Reading a Minibinder's Interface, One Step at a Time

The binder covers a patch of the target built mostly from strands: greasy and aromatic side chains, threonines, and a strip of exposed backbone. Flexible loops and one helix, both carrying charged residues, border it. The target is a DUF4376 domain-containing protein from Escherichia coli, and the binder is an 83-residue minibinder made of helices.

Target sequence: MHTIKSARNAAYNRDGTIDCEIQFEGEESWLPYTATEYDNSPHGKKLWGELKAGNHGPVSEYQENDTDRENARRLKNDEINTWRNAMEAASYTFEHNGRKWDYGKSTQARLEPSVAAAKAGILPLDFFWTDAQNNDVPVSADELIALSDAAAKALFAKGMEIHIRQRNMKKEIAALNDTAAILDYKVGWGKEAEA
Starting binder sequence: MSEELNELYQLFKKRPYEIYKLLKNAKDFEDFLKKAIEEFPEKKELFEKILKFLKDKKYSELVKIYLNMIKADTDYFTAKLNQ

Co-folded model of the target and the binder:
């Protein structure tokens, strides 16, 4: 039966997990392992309890290191990419002719066939488009084309804002040298979106 | 054996999300190691050696225990990454 005989060089990670080296009964060599409170393996659960009880000696305090810093940067860049993708996929509102309208990638896709019909002169006479307040608004062919053009301009401008913001966030992360500061960085628009 | 398992653990620490996906989607540890060769072809020799240890009656139980402990760690790491 393979049991963990000993653990050594135990040290806390920033997240409260414990890095150590373990030695199995009957083995001379030591293997690295990260013990966690939520370990579902029988060996891992037992090891966590023993480390917390001091049965394998003291557990050293966390120390800052290059690996944790680079992993934190990688994590934050991924968080920024996820934020960017969400912002690019979202719906927004803009004002046109005294009304608020939705715009976004999906709205432009829904507008495309109707705008094509408007340009071809075959838009139904009782055609309407729904505003951001869920009112069905009668629109002429010319009005629909103008609305679609305004929505496309708004979408392009929003896309540029998203690009600039994600680039600026990545620059700010690259300038941070403290793992805690990197991990605490708030991904999002901030108080003022920069252009 | 211990050198190979250490190297695998270091790969897990550097690339936890990729190792998690392979472990989650694999039918067993043999399947995991075969899929790992495809994901990390530069580490093919490492995974082949570990596969040999997994099939060797002398080492098989210990390798399975250690891989299972790494698998349990990936559940923790992925929970933090998917917030």
């Amino acid at each position: 039966m393979h049991t963990i005989k000993s653990a050594r060089n135990a040290a806390y990670n920033r997240d409260g997990t414990i890095d150590c080296e373990i030695q199995f009964e009957g083995e001379e060599s030591w293997l690295p392992y990260t013990a966690t409170e939520y370990d579902n393996s029988p060996h891992g659960k037992k090891l966590w309890g023993e480390l917390k009880a001091g049965n394998h000696g003291p557990v050293s305090e966390y120390q800052e290191n290059d690996t944790d810093r680079e992993n934190a940067r990688r994590l934050k860049n991924d968080e920024i990419n996820t934020w960017r993708n969400a912002m690019e996929a979202a719906s927004y509102t803009f004002e046109h002719n005294g009304r608020k309208w939705d715009y976004g990638k999906s709205t432009q896709a829904r507008l495309e066939p109707s705008v094509a019909a408007a340009k071809a002169g075959i838009l139904p006479l009782d055609f309407f488009w729904t505003d951001a307040q869920n009112n069905d608004v009668p629109v002429s062919a010319d009005e629909l084309i103008a609305l679609s053009d305004a929505a496309a301009k708004a979408l392009f401008a929003k896309g540029m804002e998203i690009h600039i913001r994600q680039r600026n966030m990545k620059k700010e992360i690259a300038a941070l040298n403290d793992t805690a500061a990197i991990l605490d960085y708030k991904v999002g628009w901030g108080k003022e979106a920069e252009a | 054996m211990s050198e190979e398992l250490n190297e695998l653990y270091q790969l897990f620490k550097k690339r936890p999300y990729e190792i998690y996906k392979l472990l989650k989607n694999a039918k067993d540890f043999e399947d995991f190691l075969k899929k790992a060769i495809e994901e990390f072809p530069e580490k093919k020799e490492l995974f082949e050696k570990i596969l040999k240890f997994l099939k060797d009656k002398k080492y098989s139980e210990l390798v399975k225990i250690y891989l299972n402990m790494i698998k349990a760690d990936t559940d923790y790491f992925t929970a933090k990454l998917n917030q």

On the target, the strand residues F24, L31, P32, Y33 and T34 form the middle of the patch. H2, D15 and D39 lie in loops, while N71, R74 and L75 lie on the helix. In the starting design, the binder's helix 1 and helix 5 make the contacts.

Every structure and effect here is computed from modelled interfaces; none is measured by experiment. Each step mutates the best design so far. If the prediction improves, all the step's mutations are kept; if not, none are. Mutated residues always belong to the binder.

1. Q: Helix 1 takes Y9F, which removes a hydroxyl, and Q10H, while helix 5 takes E61P. What happens?
A: Together they are predicted to be tolerated, ranking about level, so nothing is carried forward. Y9 packs on the target's P32 and Y33 and hydrogen-bonds to T34. F9 instead meets P124 and F127, because the whole modelled pose moves. H10 and P61 have no steady contact. Phenylalanine cannot replace the hydroxyl's hydrogen bonds, which may loosen the original placement.

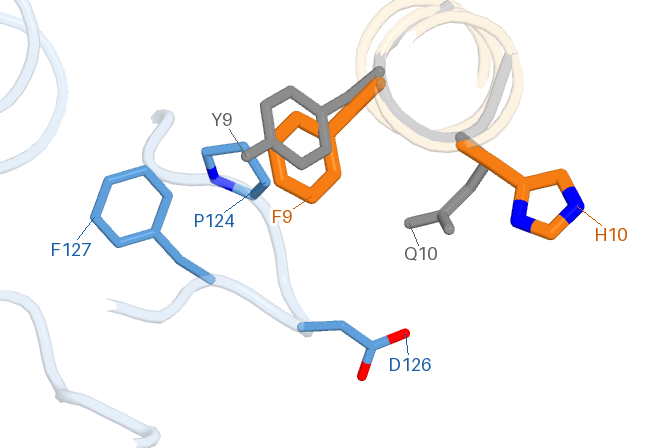
Close-up of Y9F and Q10H, with old side chains gray, new ones orange and the target's P124, D126 and F127 blue; the old binder is laid onto the new pose. Here and below, any dashes link polar atoms that lie close in one sampled model; the text follows the consensus of the predictions, so the two can differ.

2. Q: K13E reverses a charge on helix 1. On helix 5, M69L and Y76W change the size and shape of two side chains, and K80R keeps its charge. Do they help?
A: This set is predicted to be strongly damaging, and the model no longer settles on a trustworthy binding arrangement. Before, K13 forms a salt bridge with the target's D19, M69 packs among I4, I22, Y33 and H43, and Y76 packs on T17, T36 and Y38. A likely contributor is K13E, which would set a negative charge near D19, but the four are not separated.

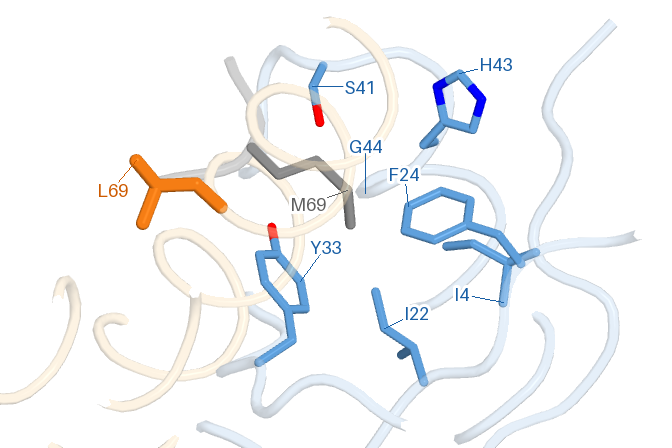
Close-up of M69L with the target's I4, I22, F24, Y33, S41, H43 and G44; the variant is laid onto the earlier design's pose.

3. Q: Three mutations fall on helix 1, N6L, F12Y and K14N, and one on helix 3, K34E. How does the design respond?
A: The combination is predicted to be damaging, though less severely than the previous one. N6 packs on the target's P32, K14 only grazes R74, and F12 and K34 have no steady target contact. The new complex is not modelled reliably, so these contacts do not explain the drop or single out a culprit.

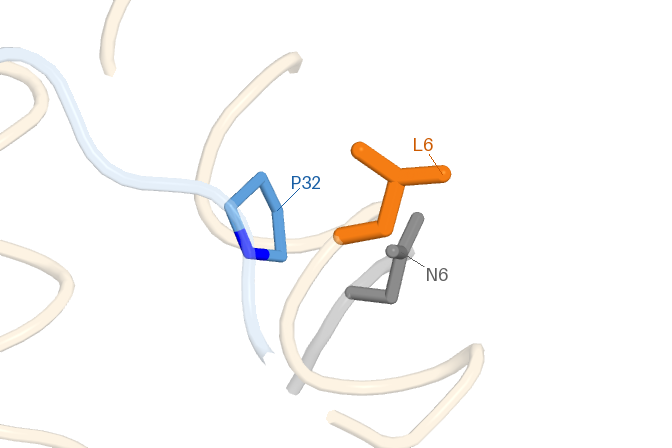
Close-up of N6L beside the target's P32; the variant is laid onto the earlier design's pose.

4. Q: Y9H is on helix 1, R15Y in the loop after it, and D73H and F77Y on helix 5. What does this mix of charge and ring changes do?
A: It is predicted to be strongly advantageous, and all four mutations are carried forward. D73 hydrogen-bonds to the target's Y33 but sits near D39, which is also negative. H73 packs on T17, T34 and T36 and bonds to the backbone of T34. H9 keeps its packing on P32 and Y33 and a bond to T34; Y15 now packs on R74, and Y77 brushes L75. Removing the like charges at position 73 probably helps, but the four arrive together and the pose shifts slightly.

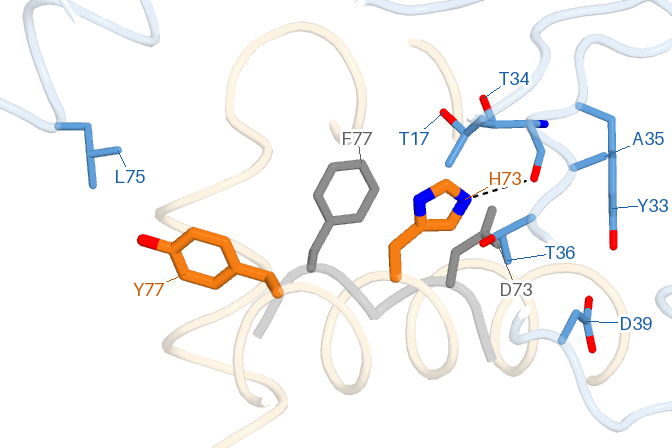
Close-up of D73H and F77Y with the target's T17, Y33, T34, A35, T36, D39 and L75.

5. Q: K14E reverses a charge at the end of helix 1, Y15F drops a hydroxyl in the loop, and P16N opens helix 2 with a polar residue. Is the turn adaptable?
A: Here the prediction is strongly damaging. Residue 14 still bonds to the target's R74 through its own backbone, and F15 still packs on R74. N16, however, loses P16's packing on N71, and the unmutated Y17 and E18 lose their contacts with N71 and R74. The turn may no longer hold helix 2 against the target, though which mutation is responsible stays open.

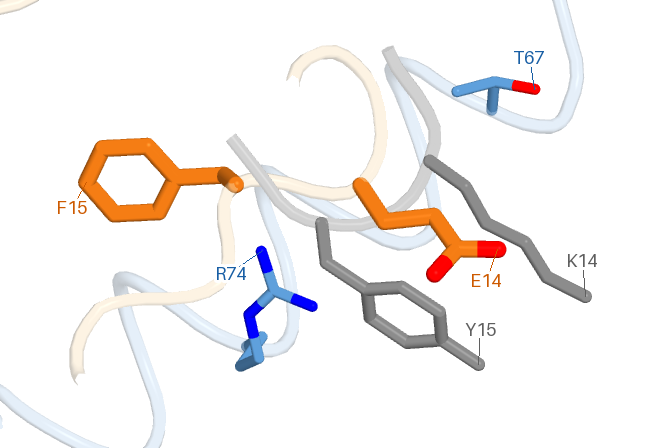
Close-up of K14E and Y15F with the target's T67 and R74.

6. Q: F12Y adds a hydroxyl on helix 1, while helix 5 receives E61R, L62R and M69I. Can it absorb them?
A: The set is predicted to be strongly damaging, with no dependable bound structure. In the best design so far, E61 packs on the target's M1 and H2 and hydrogen-bonds to H2, L62 packs on H2 and F24, and M69 packs on Y33 and T34. A charged arginine is probably a poor substitute for leucine beside F24, but the other mutations may share the blame.

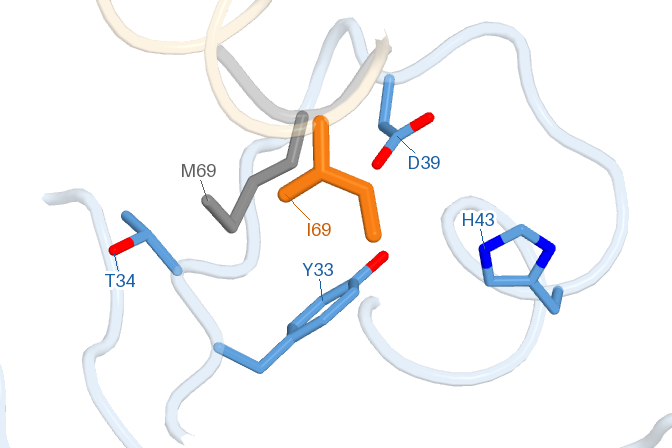
Close-up of M69I with the target's Y33, T34, D39 and H43.

7. Q: N6T, H9Y and K14E alter helix 1, and H73R places a long, positive side chain on helix 5. What is the result?
A: These four are predicted to be tolerated: the design ranks about level, and the best design so far stays as it is. T6 still packs on the target's P32, and residue 14 keeps its backbone bond to R74. Y9 keeps H9's contacts and adds a hydrogen bond to D19. R73 gives up T17 and the bond to the T34 backbone but gains a salt bridge with D15, an exchange that may roughly balance.

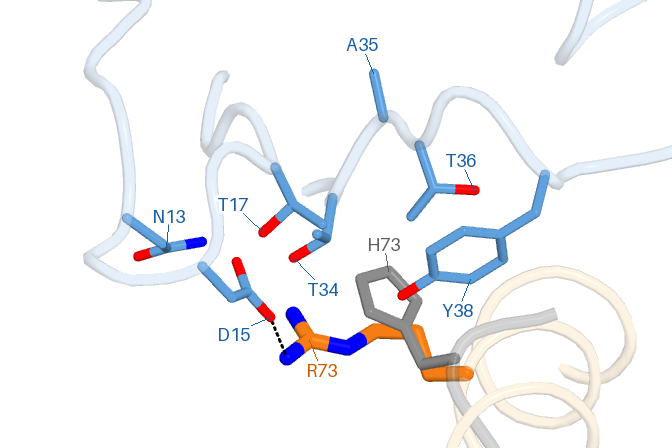
Close-up of H73R with the target's N13, D15, T17, T34, A35, T36 and Y38.

8. Q: Y17L removes an aromatic ring from helix 2. L62A and Y76N shrink two side chains on helix 5. Can the interface spare them?
A: Apparently not, since the trio is predicted to be strongly damaging and its pose cannot be trusted. Y17 packs on the target's N71 and L75, L62 on H2 and F24, and Y76 on Y38. Each replacement is smaller, so lost packing is a reasonable suspicion, but not one that can be pinned to a single position.

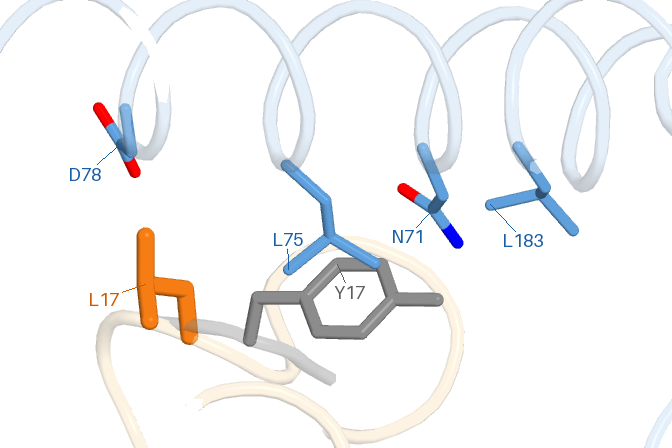
Close-up of Y17L with the target's N71, L75, D78 and L183.

9. Q: P16Y brings a bulky ring to helix 2, while E61Q, L62Q and H73K revise helix 5. Does the surface accept them?
A: Strongly damaging is the prediction. Y16 still packs on the target's N71, but Q61 loses its hydrogen bond to H2, and Q62 touches F24 without H2. K73 only skims T34, whereas H73 packs on three threonines and bonds to the T34 backbone. H9 also loses Y33 and T34. Lysine has no ring to replace histidine's packing, which may be part of the loss.

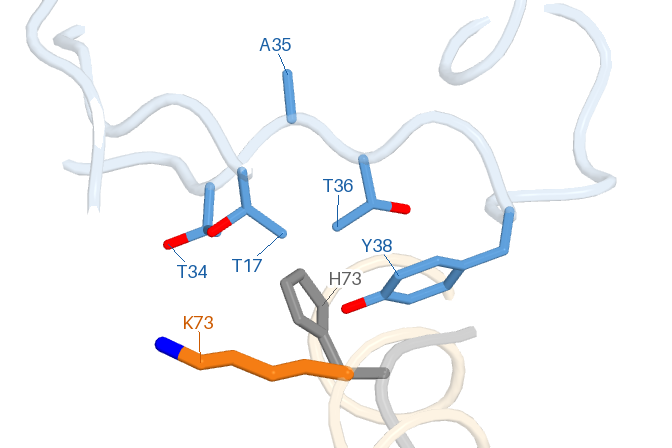
Close-up of H73K with the target's T17, T34, A35, T36 and Y38.

10. Q: H9Y and K14E return on helix 1, now joined by Y66V on helix 5. What changes with this company?
A: The trio is predicted to be strongly damaging, and no credible pose emerges. Y66 packs on the target's F24, L31 and Y33 and hydrogen-bonds to the backbone of P32. Valine has neither the ring nor the hydroxyl. Because H9Y and K14E are tolerated together in step 7, Y66V is the chief suspect, though not an isolated one.

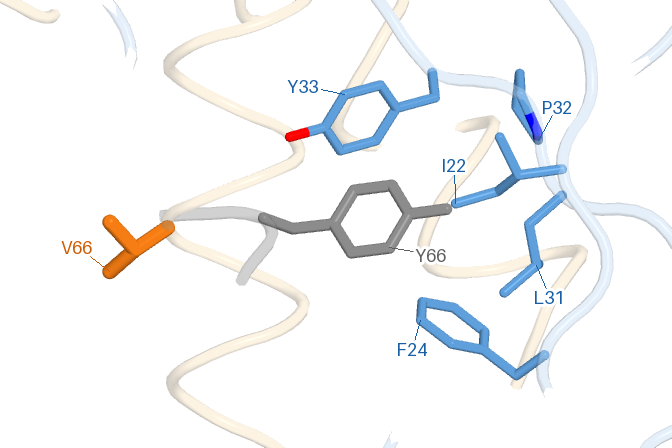
Close-up of Y66V with the target's I22, F24, L31, P32 and Y33; the variant is laid onto the earlier design's pose.

11. Q: On helix 2, Y17I and E18L swap an aromatic and a charged residue for greasy ones. On helix 5, Y77W enlarges a ring. What follows?
A: A strongly damaging effect is predicted. I17 keeps the target's L75 but loses N71, and L18 loses E18's salt bridge with R74. W77 merely brushes D15, where Y77 brushed L75. Leucine carries no charge to pair with R74, a plausible part of the decline.

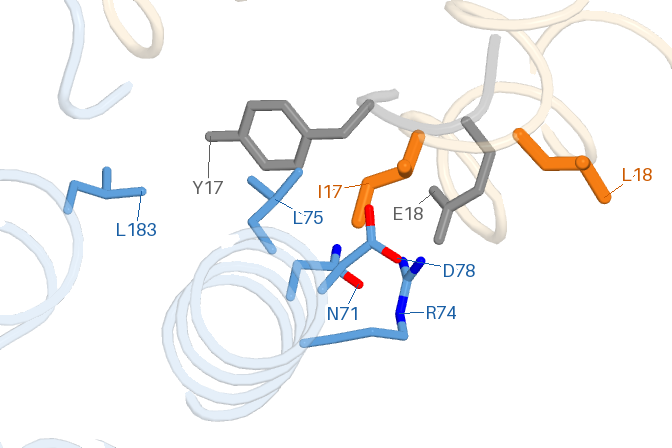
Close-up of Y17I and E18L with the target's N71, R74, L75, D78 and L183.

12. Q: N6T reappears on helix 1, P16L changes the start of helix 2, and Y76I trades a ring for a branched greasy chain on helix 5. Better or worse?
A: The prediction is advantageous, a plain gain, and all three mutations are carried forward. T6 packs on the target's P32 as N6 did. L16 swaps packing on N71 for a hydrogen bond from its own backbone, and I76 packs on T36 as well as Y38. Isoleucine's compact, greasy shape may suit that spot, but P16L could equally account for the gain.

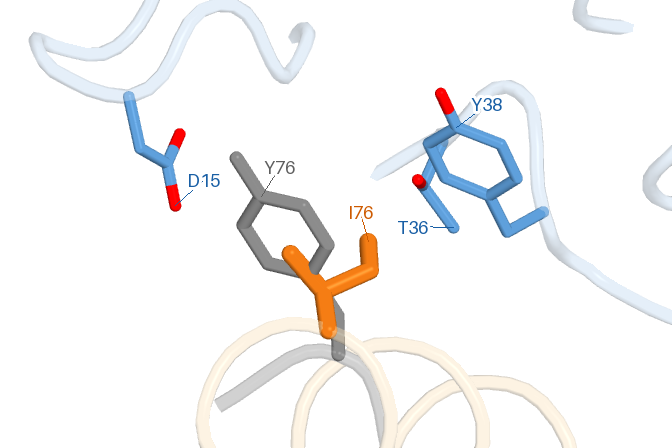
Close-up of Y76I with the target's D15, T36 and Y38.

13. Q: S2M, H9W and K13A all fall on helix 1: a greasier start, a larger ring and a lost charge. Does the helix keep its place?
A: No; the set is predicted to be strongly damaging, and the binder is modelled at a different site. W9 packs on the target's P124 and F127 and bonds to D126, while M2 packs on I122. A13 touches nothing steadily, whereas K13 bonds to N13 and N71 and forms a salt bridge with D19. Alanine cannot supply that charge, which may help release the original site.

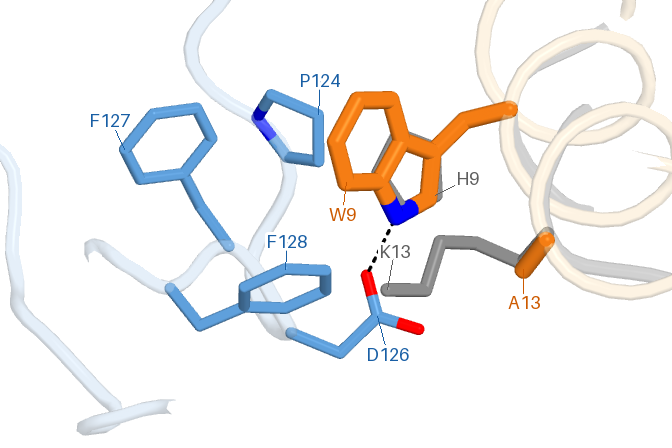
Close-up of H9W and K13A with the target's P124, D126, F127 and F128; the old binder is laid onto the new pose.

14. Q: K14L and Y15E modify the turn after helix 1, while L62Q and A72V modify helix 5. How do the two regions fare?
A: Jointly, they are predicted to be strongly damaging. Q62 still packs on the target's H2 and F24, and V72 adds T36 to D39. The turn fares worse: L14 loses its backbone bond to R74, E15 barely reaches R74, and the neighbouring L16 and Y17 lose contacts with N71. Replacing tyrosine's ring with a smaller acid may weaken this corner, though K14L is an equal candidate.

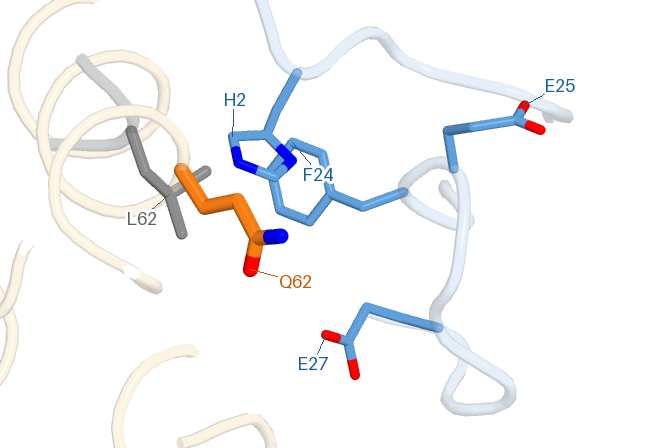
Close-up of L62Q with the target's H2, F24, E25 and E27.

15. Q: F12Y is on helix 1, L16M and Y17D on helix 2, and Y66T on helix 5. What does the model make of them?
A: They are predicted to be strongly damaging, again without a reliable complex. Y66 packs on the target's L31 and Y33 and bonds to the backbone of P32, while Y17 packs on N71 and L75. Threonine and aspartate both lack an aromatic ring, so lost packing is a fair inference, without dividing the blame.

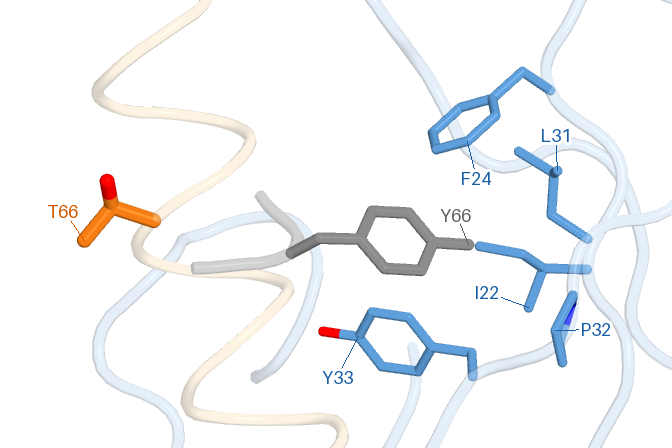
Close-up of Y66T with the target's I22, F24, L31, P32 and Y33; the variant is laid onto the earlier design's pose.

The best design overall is therefore the one from step 12, predicted to be far better than the start. It carries N6T, Y9H, R15Y, P16L, D73H, Y76I and F77Y.

Final binder sequence: MSEELTELHQLFKKYLYEIYKLLKNAKDFEDFLKKAIEEFPEKKELFEKILKFLKDKKYSELVKIYLNMIKAHTDIYTAKLNQ

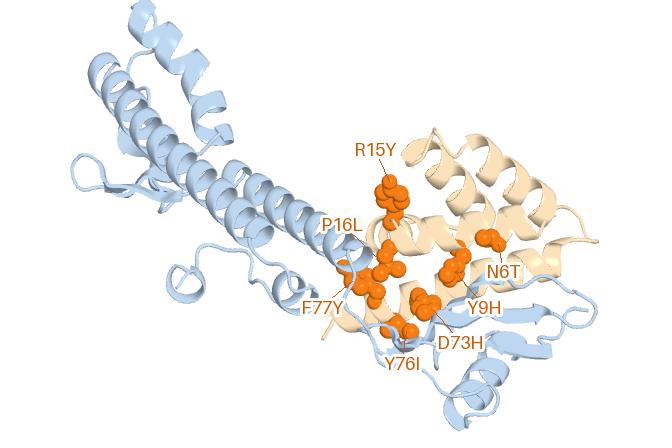
The whole final complex, with the target pale blue, the binder pale orange and the side chains that differ from the start shown as orange spheres.

What this target wants from a binder

The predictions favor a greasy and aromatic core on helix 5. Y66 covers the target's L31 and Y33 and bonds to the P32 backbone; valine and threonine there both appear in strongly damaging sets. L62 belongs beside H2 and F24, as sets with alanine, arginine or glutamine all fail. M69 is best left alone, and isoleucine at 76 looks suitable.

Charge matters at the edges. A positive K13 suits D19, and a negative E18 suits R74. At 73, near D39, histidine or arginine is favored over aspartate, while lysine appears only in a losing set. At 9, histidine and tyrosine both hold the site; phenylalanine and tryptophan coincide with a move away from it.

Around the turn, tyrosines at 15 and 17 are favored against R74, N71 and L75, and leucine is acceptable at 16. Avoid trimming these rings or reversing the charge at 13. Most mutations were tested in groups, so these are leanings from predictions, not proven rules.